# Side-chain changes in a minibinder against CLAP1

This site on the CLAP1 protein mixes leucines, valines and aromatic rings with charged and polar side chains, mostly on helices. A binder has to cover the greasy surface without stranding polar groups away from water or a partner.

Target sequence: MDPGGLEYFCEQVQQKDVARRMQVGQELLEYLSDPARCSDVEQDLQRLDKVIDELTTWVNSSNFKRFLDCHGFL

Starting 80-residue minibinder: SKEEEEFILQAILEYIKTDGPEAMEFVIGVNTIYIIAKIAPKRFRKKQPETYDMTVSMLDVPEIGKAFERANEEIKKKLQ

Predicted starting complex, target first:
């Protein structure tokens, strides 16, 4: 019995340690990429919302805009 | 084209080389958000419309999407 689902990922993506978040992020990506597990996502929209909010902070740090500017993506 | 994909991939890999863990987190985050946008688009757009629009418009470009996917595979190798 793996209780991992979105509950585990929702808790772990909020860690302050960047190295830990990277490991959890890879596990979450693999979890969501598995078609057999996509139904779990549809059954827990509240935790999905929290995951969306947290990942948004990962990509909306100023790093995204710096990356675009440094490499000419416009 | 494949040339554009390679150029974008190399730019991402240079970013990772320069900023280390923060760049890797960004790449992982972008790839994961894109997957969520595909499996739950209405929910995602309702919660974070700006992030949804930016990520989808960018990664729907095949060269960019493939480059980010390949960059994520390189990060997986480093985390092993």
């Amino acid at each position: 019995m793996d209780p991992g689902g979105l509950e585990y990922f929702c808790e772990q993506v909020q860690q302050k340690d960047v190295a830990r978040r990277m490991q959890v992020g890879q596990e979450l990506l693999e979890y969501l990429s598995d078609p057999a597990r996509c139904s779990d996502v549809e059954q827990d929209l509240q935790r999905l919302d929290k995951v969306i909010d947290e990942l948004t902070t990962w990509v909306n740090s100023s790093n995204f805009k710096r990356f675009l500017d440094c490499h000419g993506f416009l | 084209s494949k040339e554009e994909e390679e150029f974008i991939l190399q730019a991402i890999l240079e970013y990772i080389k320069t900023d280390g863990p923060e760049a890797m987190e960004f790449v992982i985050g972008v790839n994961t958000i894109y997957i969520i946008a595909k499996i739950a688009p209405k929910r995602f757009r309702k919660k974070q419309p700006e992030t949804y629009d930016m990520t989808v418009s960018m990664l729907d470009v095949p060269e960019i999407g493939k480059a980010f996917e390949r960059a994520n595979e390189e990060i997986k190798k480093k985390l092993q």

All structures and binding outcomes here were computed, not measured. Each mutant was built on the best design so far, called the parent, and compared with it.

## I12->F

Binder I12, in helix 1, lay against target F67. Predicted binding after I12->F was on par with the parent's. The ring met target F64 instead, apparently trading one aromatic partner for another, and I12 stayed.

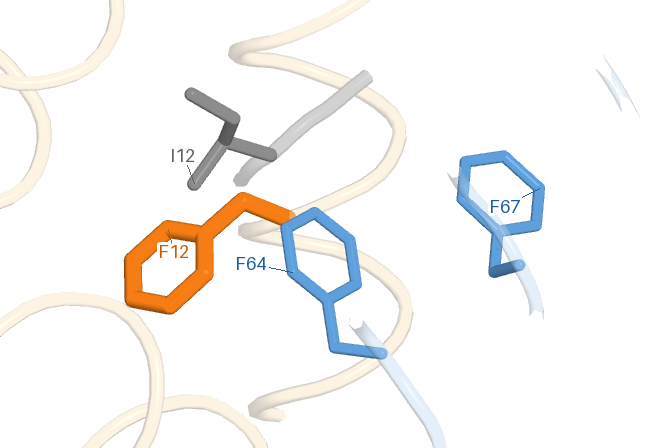
I12->F near target F64 and F67, with the old side chain gray, the new one orange and target residues blue. Only one of the repeated predictions is pictured each time, with dashes for its possible hydrogen bonds; a bond that most other predictions lack is treated as absent in the text.

## I33->V

Binder I33, in helix 2, touched target L55 and V59. The valine mutant showed no real change in computed affinity. V33 only grazed target V59 and F64, but the pose shifted and brought binder F7 onto target H71 and F73, perhaps compensating. The parent stood.

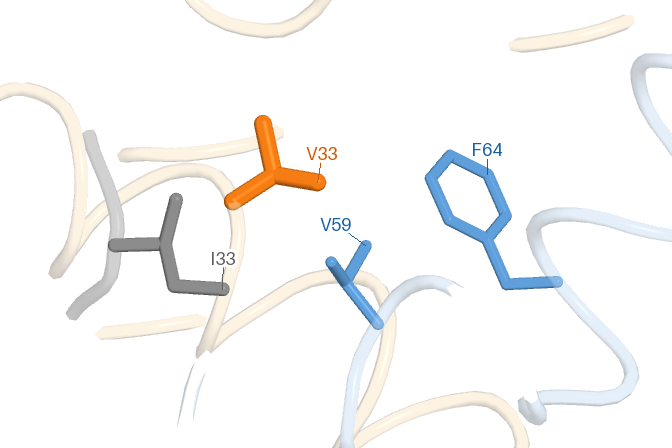
I33->V near target V59 and F64, with the old binder overlaid on the new pose.

## G29->A

Binder G29, in helix 2, scarcely reached target L55, W58 and V59. The predicted effect of G29->A was neutral. The added methyl met target W58, while binder V30 and I33 lost target V59, possibly cancelling any benefit. Glycine stayed.

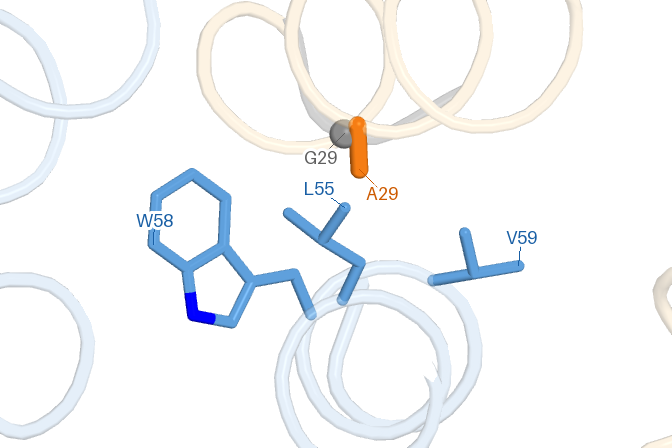
G29->A beside target L55, W58 and V59.

## E25->L

Binder E25, in helix 2, formed a salt bridge with target R21 and leaned on W58. With E25->L, the binder was predicted to bind more avidly. Leucine touched target R21, M22 and W58. Covering methionine, tryptophan and the arginine's hydrocarbon stem was probably worth more than the charge pair. This mutant became the parent.

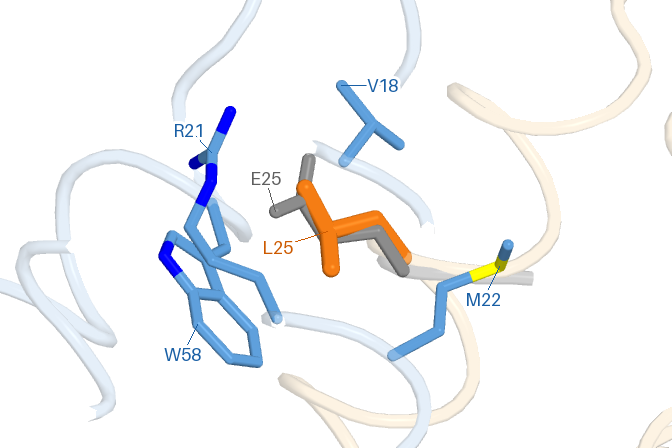
E25->L among target V18, R21, M22 and W58.

## Q48->N and T51->L

Binder Q48, in a loop, hydrogen-bonded to target D53 and touched I52 and T56, while binder T51 in helix 4 hydrogen-bonded to target N60 and touched T56. The mutant's modelled interaction roughly matched the parent's. N48 merely brushed target T56, and L51 rested on it. Both hydrogen bonds vanished, suggesting little net value, and neither mutation was kept.

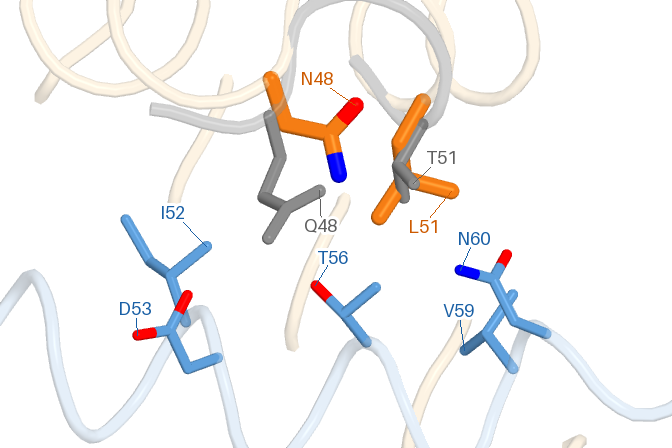
Q48->N and T51->L near target I52, D53, T56 and N60.

## E22->S and I39->L

At opposite ends of binder helix 2, E22 skimmed target N63 and I39 contacted target C38 and V41. The mutations left predicted affinity at about the parent's level. S22 grazed target S62, and L39 met target L32 and C38, probably an even hydrophobic exchange. The parent was retained.

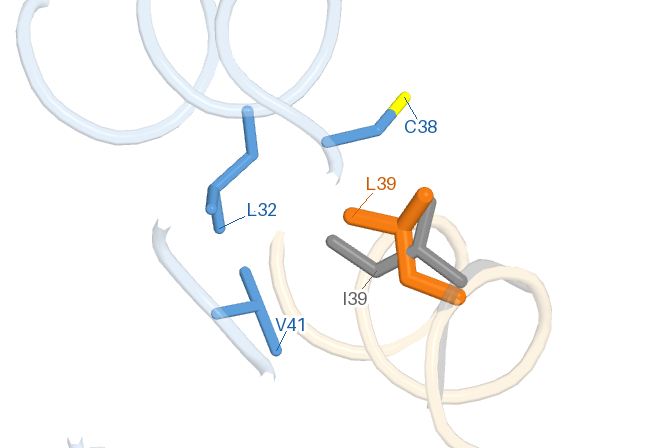
I39->L beside target L32, C38 and V41.

## Y15->F and I36->D

Binder Y15, in helix 1, touched target N63 and F67, and binder I36, in helix 2, touched target L32 and I52. Computed binding was comparable to the parent's. F15 kept the same partners, while D36 held only target I52. The contacts do not explain why a carboxylate was tolerated in such oily company. Neither mutation went forward.

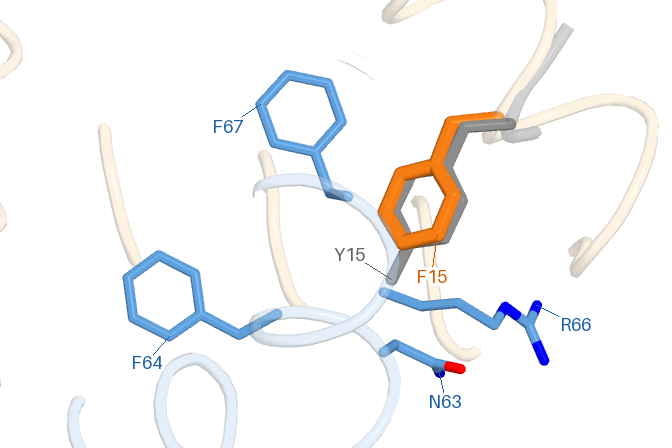
Y15->F near target N63, F64, R66 and F67.

## L25->E and I33->Y

Binder L25 covered target R21, M22 and W58, and binder I33 touched target L55. This mutant showed a large loss in predicted affinity and was dropped. The pose shifted, leaving E25 by target N63 and Y33 against target V59, F64 and L68. Undoing the leucine presumably hurt, and the bulky tyrosine may have displaced helix 2.

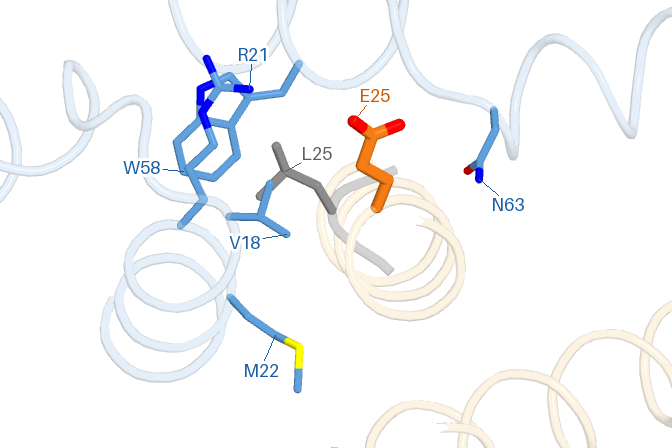
L25->E with target R21, M22, W58 and N63.

## I8->L and N72->Q

Binder I8, in helix 1, had no consistent partner in this parent, and binder N72, in helix 5, hydrogen-bonded to target Q26. The computed effect on binding was negligible. L8 reached target F73, and Q72 kept the bond while adding target L29. Binder T32 lost that same leucine, so the packing may just have been redistributed. The parent stood.

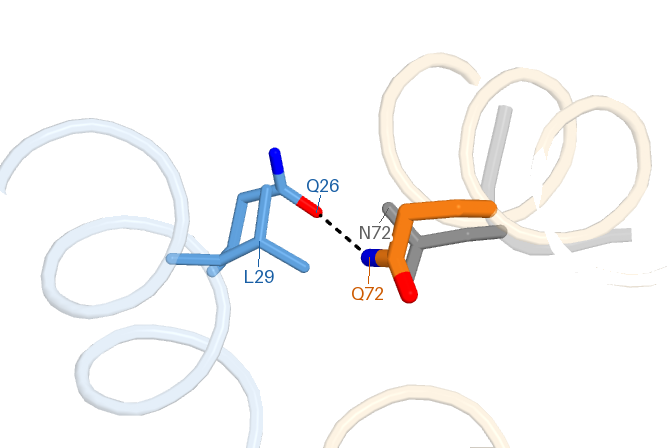
N72->Q beside target Q26 and L29.

## I35->A

Binder I35, in helix 2, rested on target L29 and L32. With I35->A, the binder was expected to bind much as before. Alanine still reached target L32, suggesting that the extra bulk added little. The mutation was not adopted here.

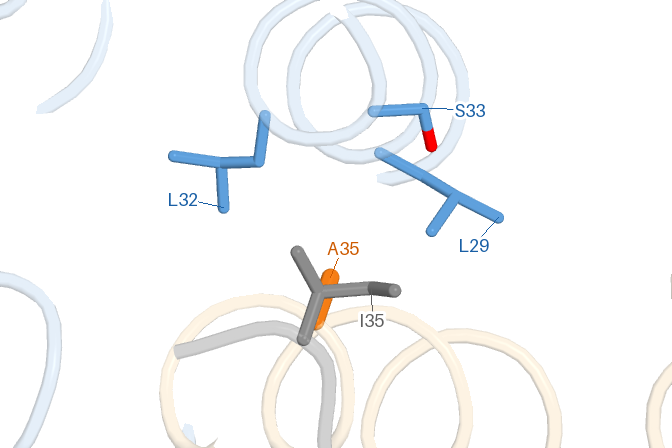
I35->A near target L29, L32 and S33.

## A11->Q and I33->L

Binder A11, in helix 1, touched target H71, and binder I33 touched target L55. Carrying both mutations, the binder formed a stronger predicted interaction than the parent. Q11 stayed on target H71, while L33 spanned target L55 and V59, the latter lost by binder V30. Leucine's shape may suit this patch, though neither mutation was tested alone. Both entered the parent.

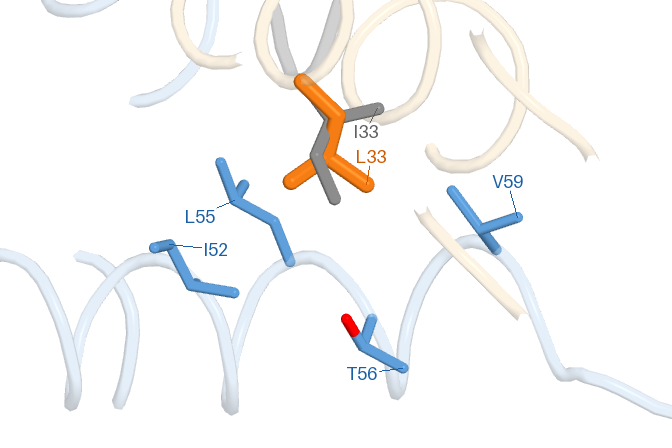
I33->L among target I52, L55, T56 and V59.

## F26->A

Binder F26, in helix 2, sat against target V59 and F64. Removing the ring kept computed affinity near baseline. A26 retained target F64, and binder V30 picked up both of the ring's partners, plausibly filling in for it. The parent was unchanged.

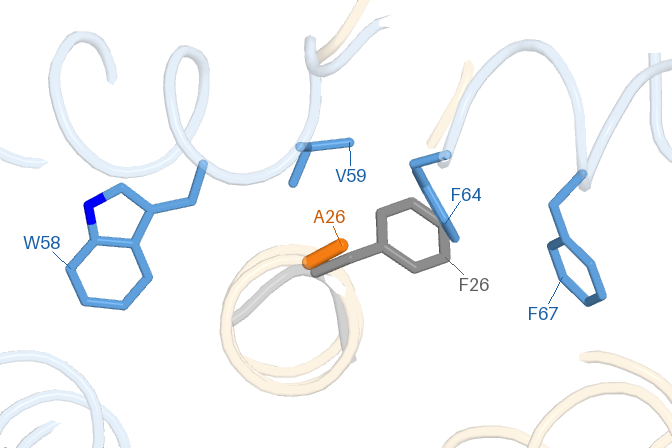
F26->A near target W58, V59, F64 and F67.

## T32->M and T51->S

Binder T32, midway along helix 2, touched target L28, L29 and L55, and binder T51 touched target T56. Predicted binding was worse than the parent's, and the mutant was dropped. M32 added target G25 and L32, and S51 hydrogen-bonded to target T56, but binder N72 lost a backbone hydrogen bond with target Q26. Methionine may have crowded the interface, although the serine could share the blame.

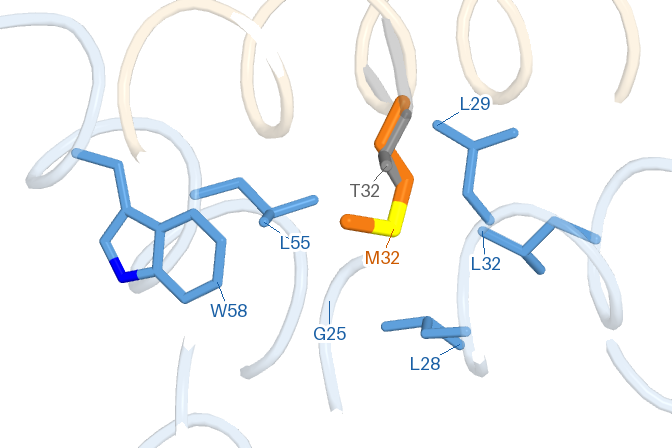
T32->M among target G25, L28, L29, L32 and L55.

## I35->A on the Q11/L33 parent

Binder I35 now touched only target L32. The alanine mutant gave essentially no change in modelled affinity. A35 hardly reached target L29, L32 and S33, consistent with a peripheral position, and the parent stood.

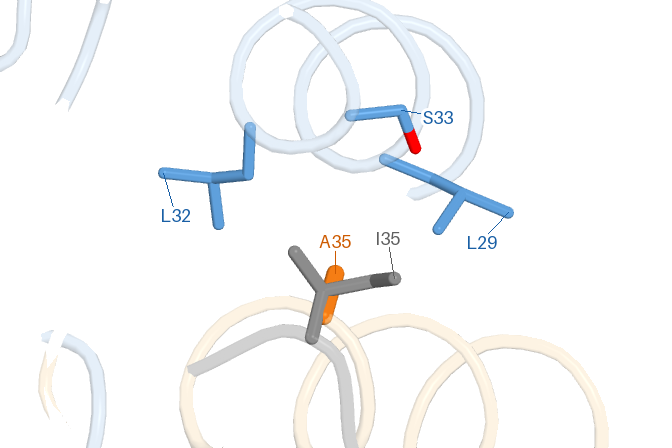
I35->A beside target L29, L32 and S33.

## M58->Q and F68->Y

Binder M58, in helix 4, lay on target L68 and F73, while binder F68, in helix 5, grazed target F67. The predicted effect was strongly unfavorable. Q58 touched target L74 instead, Y68 had no lasting contact, and the backbone bond between binder N72 and target Q26 disappeared. Both mutations put polar groups near a hydrophobic patch, so either might be responsible. Neither was kept.

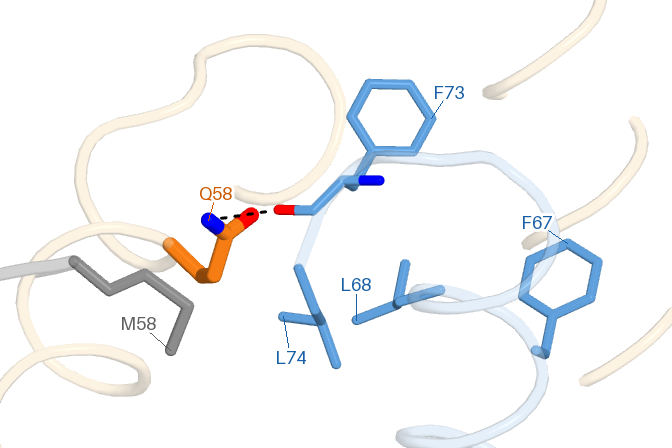
M58->Q near target F67, L68, F73 and L74.

## M54->I and F68->I

Binder M54, in helix 4, contacted target V59 and F64, and binder F68 skimmed target F67. With both changed to isoleucine, the binder was predicted to bind about as before. Neither new side chain held a stable target contact, so staying nonpolar may have been enough. The parent was retained.

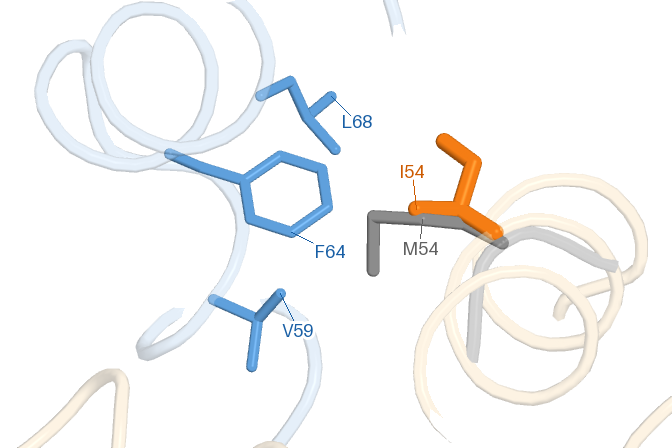
M54->I near target V59, F64 and L68.

## F26->A and I35->A

Binder F26 touched target V59 and F64, and binder I35 touched target L32. The double mutant's modelled interaction was stronger than the parent's, and both mutations were kept. A26 still met target F64, while A35 only brushed target L29 and L32. Each had been neutral alone on this parent. Trimming both may have let helix 2 settle better, but the contacts do not explain the gain.

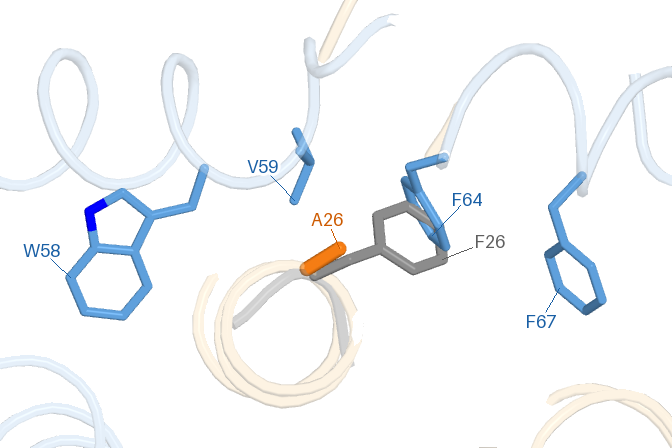
F26->A with target W58, V59, F64 and F67.

## What this target wants

The best design carried A11->Q, E25->L, F26->A, I33->L and I35->A. It was predicted to bind far better than the start, with a confidently modelled interface.

Final sequence: SKEEEEFILQQILEYIKTDGPEAMLAVIGVNTLYAIAKIAPKRFRKKQPETYDMTVSMLDVPEIGKAFERANEEIKKKLQ

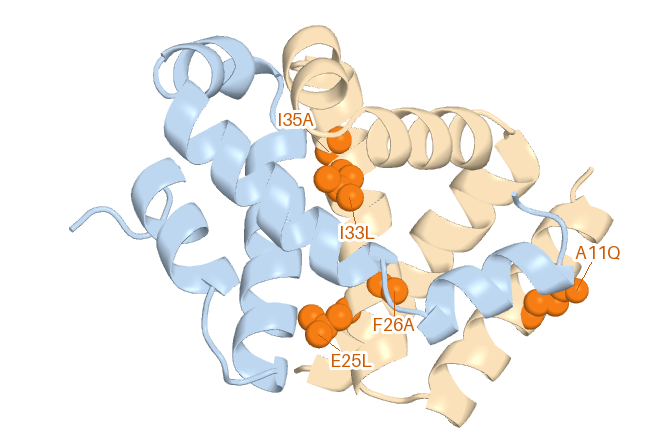
The final complex, with the target pale blue, the binder pale orange and side chains changed from the start as orange spheres.

The predictions favor a helix 2 face of moderately sized, mostly nonpolar side chains. The clearest preference is leucine over glutamate at binder position 25, against target V18, R21, M22 and W58. Binder I28, T32, L33, I36 and I39 continue that face, with L33 on target L55 and V59. Leucine at 33 was favored alongside Q11, and the alanines at 26 and 35 only as a pair.

Alongside this face, binder I8, I12, Y15, M58 and F68 cover the aromatic patch of target F64, F67 and F73. Binder R43, K47 and K76 pair with target D49, D53 and E30, respectively, though no mutant tested those charges.

The predictions argue against added polarity at binder positions 58 and 68, tyrosine at 33 and methionine at 32, with the caveat that each was seen only in a double mutant. They appear to favor a good hydrophobic fit over simply adding bulk or contacts.